Student: What is the target, and where does the binder sit?

Tutor: It is a probable RuBisCO transcriptional regulator. The site combines an exposed strand edge with a neighbouring hydrophobic surface bordered by charged residues. Every structure and binding outcome here is computed rather than measured.

Student: The target's sequence is: MRSKLPPLNALRVFEVAARAGSYSAAARELNLTHGAVSRHITILEDWLGQPLFVRDGQSMVASGHARAFAREVSAAFDHIADAAERYGKSRHRKVIRVSAAATVAMRWLIPRLPLFTAICPDVDVRVSTTLTTDSALRGSFDLAIRREVPADGQYQAWPLFEERNTVIASPALIEQTAISSVEQLAAETWLTTESRPSDWERWTQAVGQPTLRASRTLRFDHFFVTLQAVVDGLGFGIGPFPTLDADCTAGRLQKPFPDLTSKGATYFALVPLDADKPVHMRAFVDWLRSSGEDDQSSKKK

The starting design, a 69-residue minibinder with a strand and two helices, is: TTTITITITDLITDTISSVTKINKIIKKFTKKAKSKKTTTTKKKKLKKKIKALKKTNTTLIKDTITFIK

Here is the predicted structure of the unmutated complex.
């Protein structure tokens, strides 16, 4: 049984106002007056029983709670828009909607996409990175790239590639510290990612140093932040390969112990079992699988 | 006609949150570097970390702005 929905027009106006950052910007985008925007926001706040905007000087600004709510609403509207597009006027358009985590999307998938579009030139590939709500929703994506297969059995799954993790640092930091043995890492700053809490423990266990501990640790919310901090010489991190091979080739990163690795994530392509699988979708899956196999094979060269 | 459309949900919000947390770390290290109890050697190490953190913040903001454009 679904809970009652908020007033949908008010919800739409709210999402634009929060995303655009002001009532005036929302009014321009929606072709409404400032007063109309304000009235819709009041309707939604009354329905929720909670304020969403607070005064900041002469303007109204969405609270942190309201911005979080707006992001959930945006994702829901995107799902509705995607469903309508597939069902209605764009039903036969060659579109592939891909959902992937930011790191694998930016570092692995997107750089390779021109190779696919050369094979299938009339396909519109739309890549989104979305954080947390992919597991149960139909129509949120045509294909997802994930580190795990959901246990609910609602997806066809193919392994793409397996990552191996090792210590990474900037070339300058490696030179400055003269790191030449694993034990020397204990005196250095270790960088960690909140969503990858076991990276260092898994690595130290895998390389036979299970009691090795950092004297200093800095923790970041997201891996792309941790990775940038490693590149900028803040400390030592754990990074996945082949995902970061390009960063090493470009001279942004080095592996002080390239032969000392731990098992990382296996990435899978996931397609809903009940989704249409037209020729261009099957071609994309085949291309992804071939690209993942090439990366595994390149380790032997 | 072939197109590649990229949408990164929450990139701006995640960048702002990360920069804010890094600024808190910078403030903590700056206070520690000014303390009379902090040795010259440790003060030098803290200054290097502060420099790296500031560079990371600048790059995160720059990359987010560049991607949105």
């Amino acid at each position: 049984m679904r809970s009652k929905l908020p007033p949908l027009n008010a919800l739409r106006v709210f999402e634009v106002a929060a995303r655009a950052g002001s009532y005036s910007a929302a009014a321009r985008e929606l072709n409404l007056t400032h007063g109309a925007v304000s009235r819709h926001i009041t309707i939604l706040e009354d329905w929720l029983g909670q304020p969403l905007f607070v005064r900041d000087g002469q303007s109204m600004v969405a609270s942190g709670h309201a911005r979080a709510f707006a992001r959930e609403v945006s994702a829901a509207f995107d799902h509705i828009a995607d469903a309508a597009e597939r069902y209605g006027k764009s039903r036969h358009r060659k579109v592939i909607r891909v959902s992937a985590a930011a790191t694998v999307a930016m570092r692995w998938l997107i750089p390779r996409l021109p190779l696919f579009t050369a094979i299938c030139p009339d396909v519109d590939v739309r890549v989104s990175t979305t954080l947390t709500t992919d597991s149960a929703l139909r129509g949120s994506f045509d294909l997802a790239i994930r580190r795990e297969v959901p246990a609910d059995g609602q997806y066809q799954a193919w392994p793409l590639f397996e990552e191996r993790n090792t210590v990474i640092a900037s070339p300058a930091l490696i030179e400055q510290t003269a790191i030449s043995s694993v034990e020397q890492l204990a005196a250095e700053t270790w960088l960690t990612t909140e969503s990858r809490p076991s990276d260092w423990e898994r690595w130290t266990q895998a390389v036979g140093q299970p009691t090795l501990r950092a004297s200093r640790t800095l923790r970041f919310d997201h891996f792309f932040v941790t990775l940038q901090a490693v590149v900028d010489g803040l400390g030592f991190g754990i990074g996945p390969f082949p995902t970061l091979d390009a960063d090493c080739t470009a001279g942004r990163l080095q592996k002080p112990f390239p032969d000392l690795t731990s098992k990382g994530a296996t990435y899978f392509a996931l397609v809903p079992l009940d989704a249409d699988k037209p020729v261009h979708m099957r071609a994309f899956v085949d291309w992804l699988r071939s690209s993942g196999e090439d990366d595994q094979s390149s380790k032997k060269k | 006609t072939t197109t590649i459309t990229i949408t990164i949900t929450d990139l701006i919000t995640d960048t702002i949150s990360s920069v804010t947390k890094i600024n808190k770390i910078i403030k903590k290290f700056t206070k520690k570097a000014k303390s009379k109890k902090t040795t010259t050697t440790k003060k030098k190490k803290l200054k290097k970390k502060i420099k790296a953190l500031k560079k990371t913040n600048t790059t995160l903001i720059k990359d987010t702005i560049t991607f949105i454009k």

The first trial is L11Y, in the binder's first helix. What happens?

Tutor: The swap is predicted to be tolerated. Leu11 only grazes the target's Phe224, while tyrosine rests against it, but the binder's strand loses some contacts, including a backbone hydrogen bond to target Val125. The parent, meaning the best design so far, stays the same.

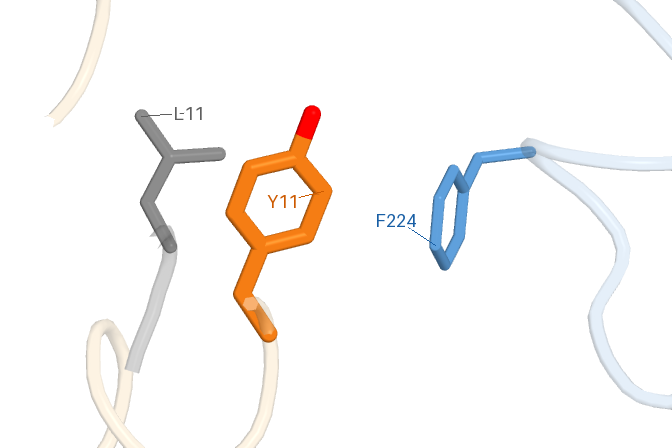
L11Y beside target Phe224, with the old side chain gray, the new one orange and the target's residues blue. In every panel, a dashed line is a polar contact in that particular model; the text follows the consensus of the predictions, so the two can differ.

Student: What about A52S, in the second helix?

Tutor: That design is predicted to bind more weakly. Serine keeps alanine's contact with target Leu234 and adds a hydrogen bond to the backbone of Asp232. Perhaps that bond doesn't repay the cost of taking a hydroxyl out of water.

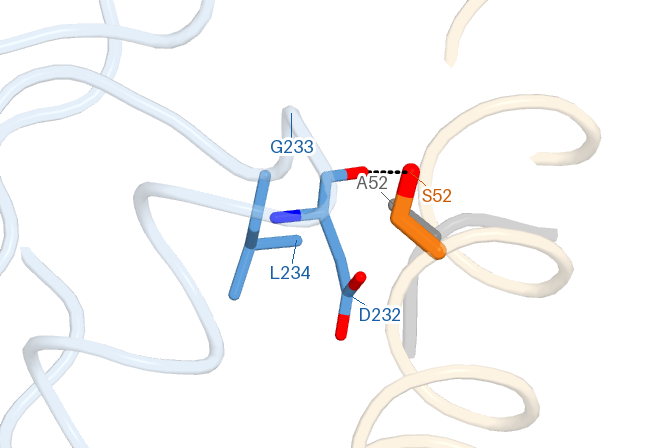
A52S with target Asp232, Gly233 and Leu234.

Student: And L53Y, next door?

Tutor: It is predicted to be severely damaging. Leu53 nestles against the target's Phe220 and Leu234, and with tyrosine the binder cannot be placed reliably. A larger, more polar side chain probably doesn't fit there.

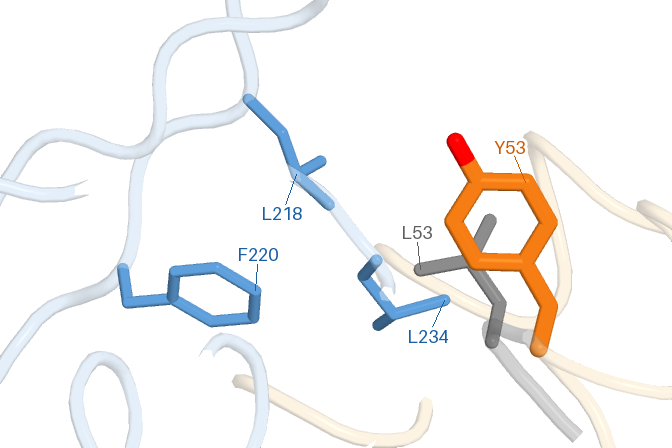
L53Y with target Leu218, Phe220 and Leu234.

Student: How does T56D fare, a turn further along?

Tutor: It is predicted to diminish binding sharply. Thr56 touches target Gln228 and Ala229 and hydrogen-bonds to Asp232. The variant has no dependable bound structure, but repulsion between the two aspartates is a plausible cause.

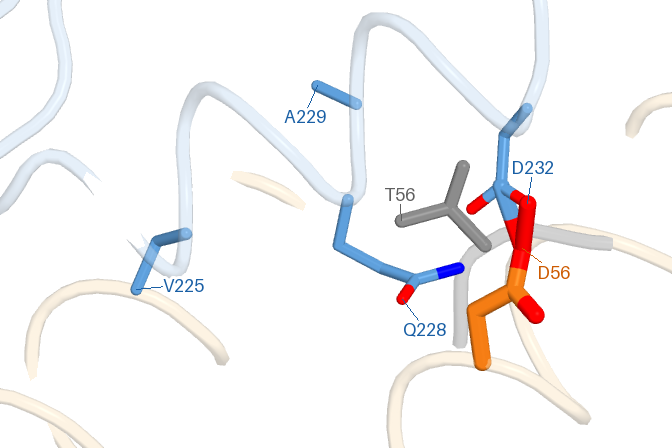
T56D with target Val225, Gln228, Ala229 and Asp232.

Student: What does A52R do?

Tutor: Weaker binding is predicted. Arginine still meets target Leu234 and hydrogen-bonds to the backbone of Gly233. Elsewhere some contacts form while others go, including a backbone bond between binder Thr9 and target Thr129. Serine and arginine both add a hydrogen bond yet do worse, suggesting that small, nonpolar alanine suits this spot.

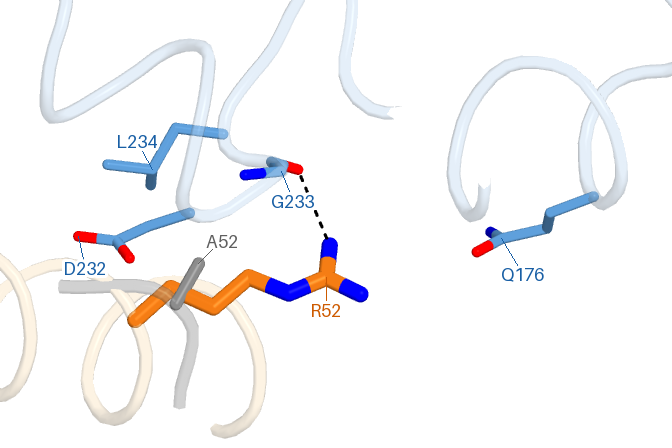
A52R with target Gln176, Asp232, Gly233 and Leu234.

Student: And D14L in the first helix, together with A52D?

Tutor: The pair is predicted to be very damaging. In the parent, Asp14 lies against target Leu131 and His222, and Ala52 against Leu234; the variant yields no trustworthy arrangement. Leucine may be too bulky, or the new aspartate may be unwelcome near target Asp232, but the two effects can't be separated.

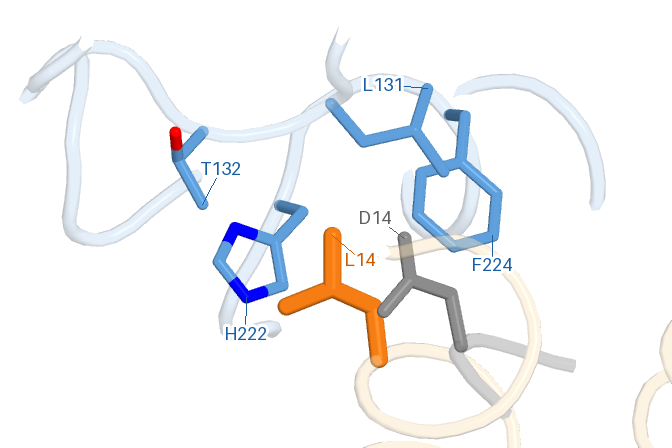
D14L with target Leu131, Thr132, His222 and Phe224.

Student: What about T3I, on the binder's strand?

Tutor: Predicted binding is essentially unchanged. Threonine's hydrogen bond to target Asp124 goes, while isoleucine keeps the backbone pairing with Val125, adds one with Val127 and leans on Arg126. Both side chains are beta-branched and suit strands, which may explain the tolerance. The parent stays.

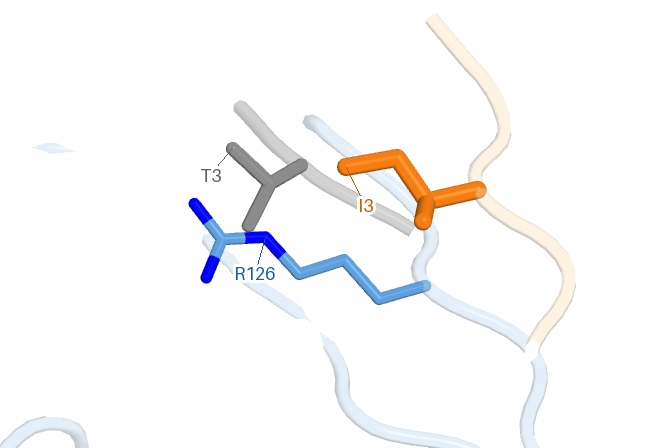
T3I with target Arg126, the old binder overlaid on the new pose.

Student: And D10P, near the start of the first helix?

Tutor: This swap is predicted to diminish binding. Asp10 forms a salt bridge with target Arg71, whereas proline touches Thr130, and the binder's Ile8 and Thr9 let go of target Thr129. The lost charge pair or proline's rigid backbone could be responsible.

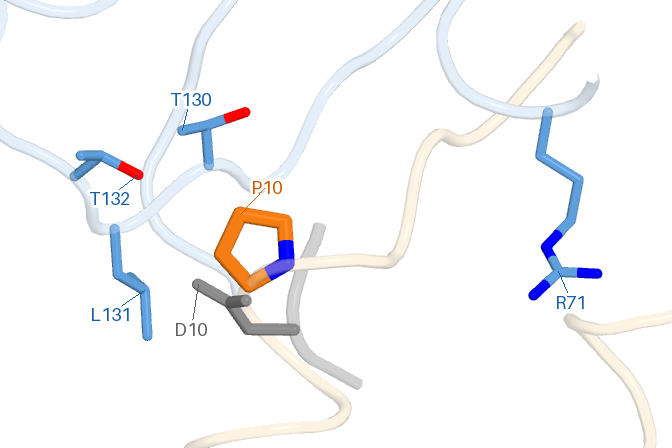
D10P with target Arg71, Thr130, Leu131 and Thr132.

Student: What comes of T7D, at the end of the strand?

Tutor: It is predicted to be advantageous, and this design becomes the parent. Like threonine, aspartate pairs through its backbone with target Val127 and rests on Ser128. Binder residues 7 to 9 lose contacts with target Thr129, while binder Asp14 gains one with target Phe224. These changes don't clearly explain the improvement.

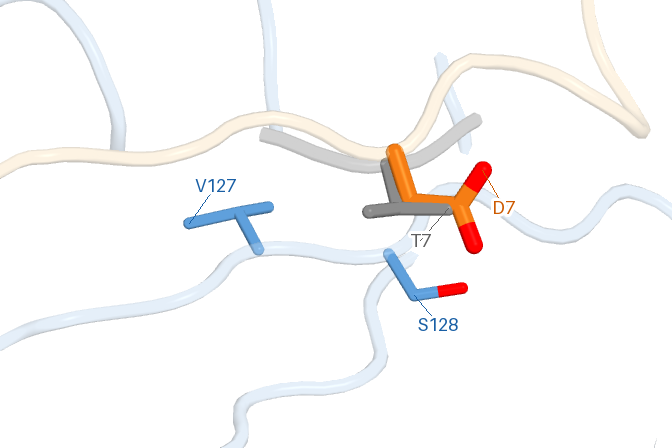
T7D with target Val127 and Ser128.

Student: How does D14A do on that parent?

Tutor: The design is predicted to bind more tightly, so Ala14 is carried forward with Asp7. Alanine gives up target Leu131 but keeps His222 and Phe224. Binder Leu11 now reaches target Met106 and Leu131, and binder Asp7 gains a backbone hydrogen bond to target Thr129. Replacing a charge with a methyl group may let the helix settle onto this largely hydrophobic patch.

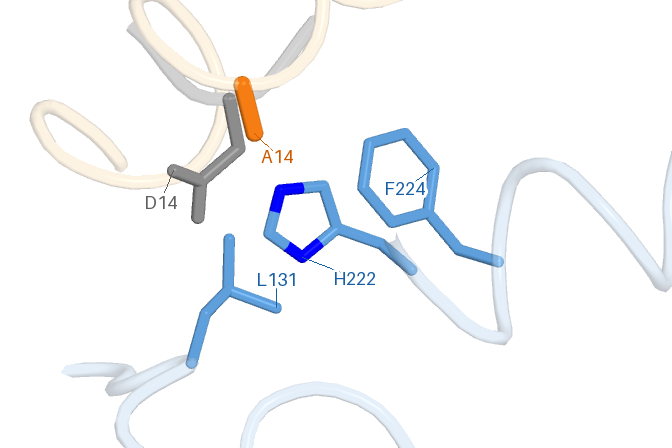
D14A with target Leu131, His222 and Phe224.

Student: What about T2P, just before the strand, with K49D in the second helix?

Tutor: Together they are predicted to boost binding, and both join the parent. Proline keeps threonine's contacts with target Thr117 and Pro121, though not its hydrogen bond to the latter's backbone. Lys49 hydrogen-bonds to target Thr189 but sits near the equally positive Arg216. Aspartate drops that bond and forms a salt bridge with Arg216, still touching Leu234. Turning repulsion into attraction is an appealing explanation, but neither swap is tested alone.

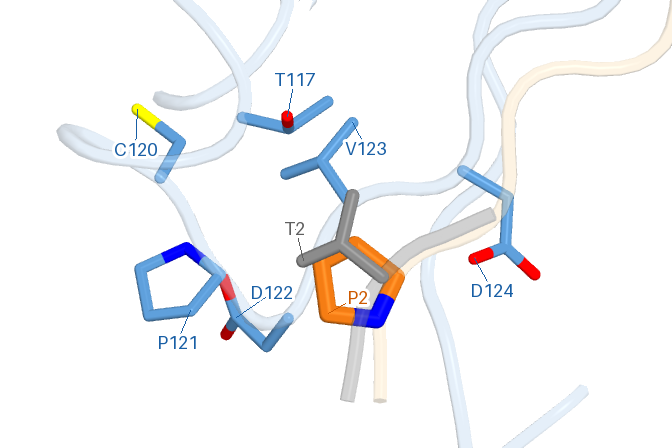
T2P with target Thr117 and Cys120 through Asp124.

Student: And I4M on the strand, combined with D49V?

Tutor: This design is predicted to bind far more weakly. Ile4 covers target Leu113, Pro114 and Thr117, while methionine reaches only Leu113, and binder Pro2 loses its contacts too. Valine keeps target Leu234 but forfeits the Arg216 salt bridge. Either swap, or both, could account for the drop.

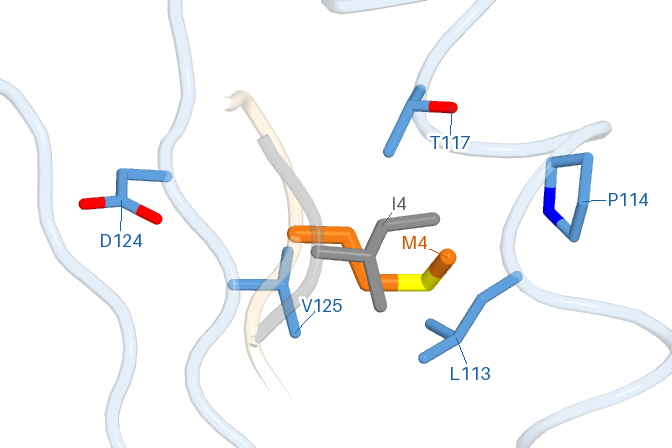
I4M with target Leu113, Pro114, Thr117, Asp124 and Val125.

Student: What happens with L60Y, in the second helix?

Tutor: A large loss of binding is predicted. Leu60 fits against target Phe224, Val225 and Gln228. Tyrosine keeps the first two and hydrogen-bonds to the backbone of Val225, but loses Gln228. Leucine's shape seems to matter more than an added polar bond.

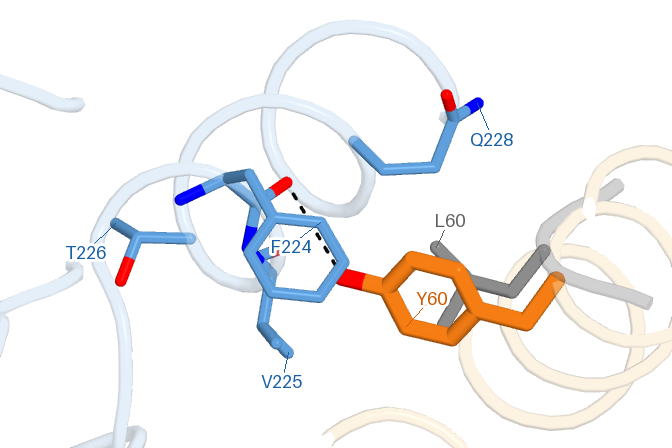
L60Y with target Phe224, Val225, Thr226 and Gln228.

Student: And T13N, in the first helix?

Tutor: It is predicted to be tolerated, leaving the parent in place. Thr13 has no consistent contact in this parent, and asparagine merely brushes target Arg71, so little appears to be at stake.

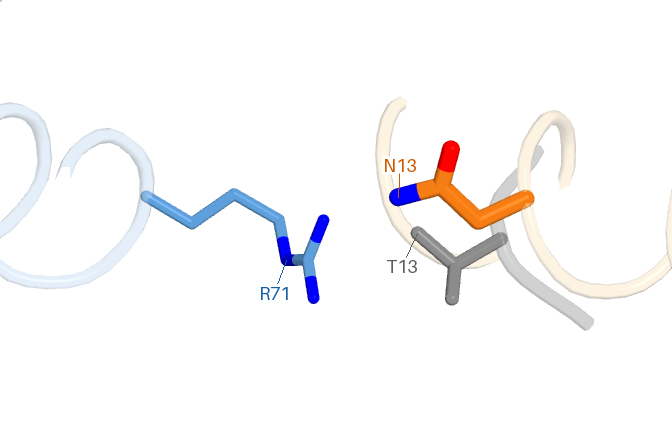
T13N with target Arg71.

Student: What does L11Y do on the current parent?

Tutor: Again, predicted binding hardly moves, and the swap isn't kept. Leu11 now touches target Met106 and Phe224, while tyrosine meets only Phe224. Contact between the rings may make up the difference.

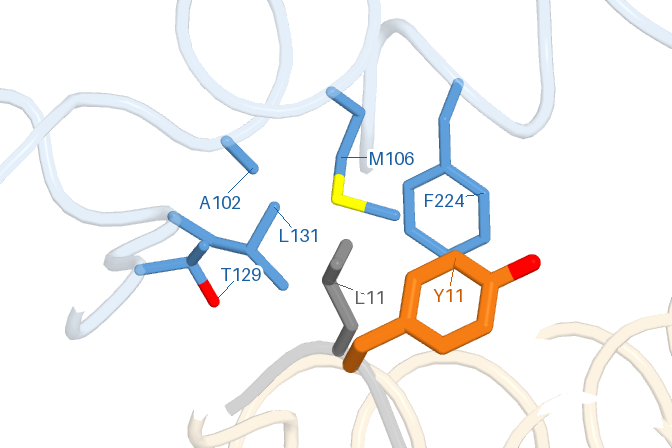
L11Y with target Ala102, Met106, Thr129, Leu131 and Phe224.

Student: Which design is best overall?

Tutor: The one carrying T2P, T7D, D14A and K49D. It is predicted to bind much more tightly than the starting design, with a confidently modelled interface. Its sequence is: TPTITIDITDLITATISSVTKINKIIKKFTKKAKSKKTTTTKKKKLKKDIKALKKTNTTLIKDTITFIK

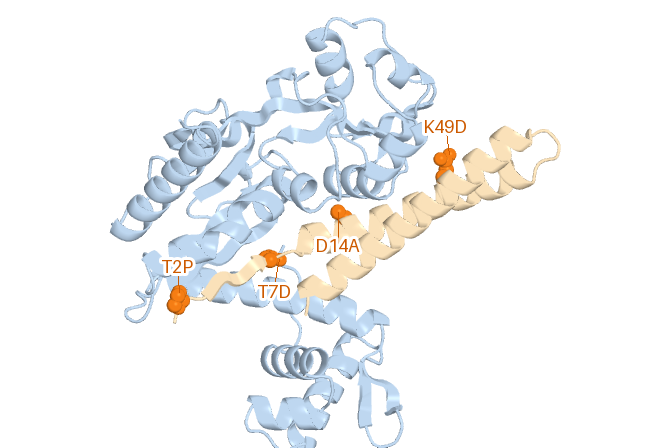
The whole final complex, with the target pale blue, the binder pale orange and the side chains that differ from the start as orange spheres.

Student: So what does this target want from a binder?

Tutor: The predictions favor a strand whose positions 3, 5 and 7 pair through the backbone with target Val125, Val127 and Thr129. Aspartate is preferred to threonine at 7, and binder Ile4 and Ile6 supply hydrophobic contact alongside.

On the helices, they favor leucine at 53 and 60, facing the target's Phe220, Leu234, Phe224 and Val225. They also favor alanine at 14 and 52, threonine at 56 beside target Asp232, and aspartate over proline at 10. An acidic residue at 49, opposite target Arg216, looks useful, though that evidence comes only from paired swaps, as it does for binder Pro2 and Ile4. Positions 3, 11 and 13 accept the alternatives tried.

The predictions argue against tyrosine at 53 or 60, a negative charge at 56, and polar or charged replacements for Ala52. Around this hydrophobic surface, they appear to reward close fit more than an extra hydrogen bond.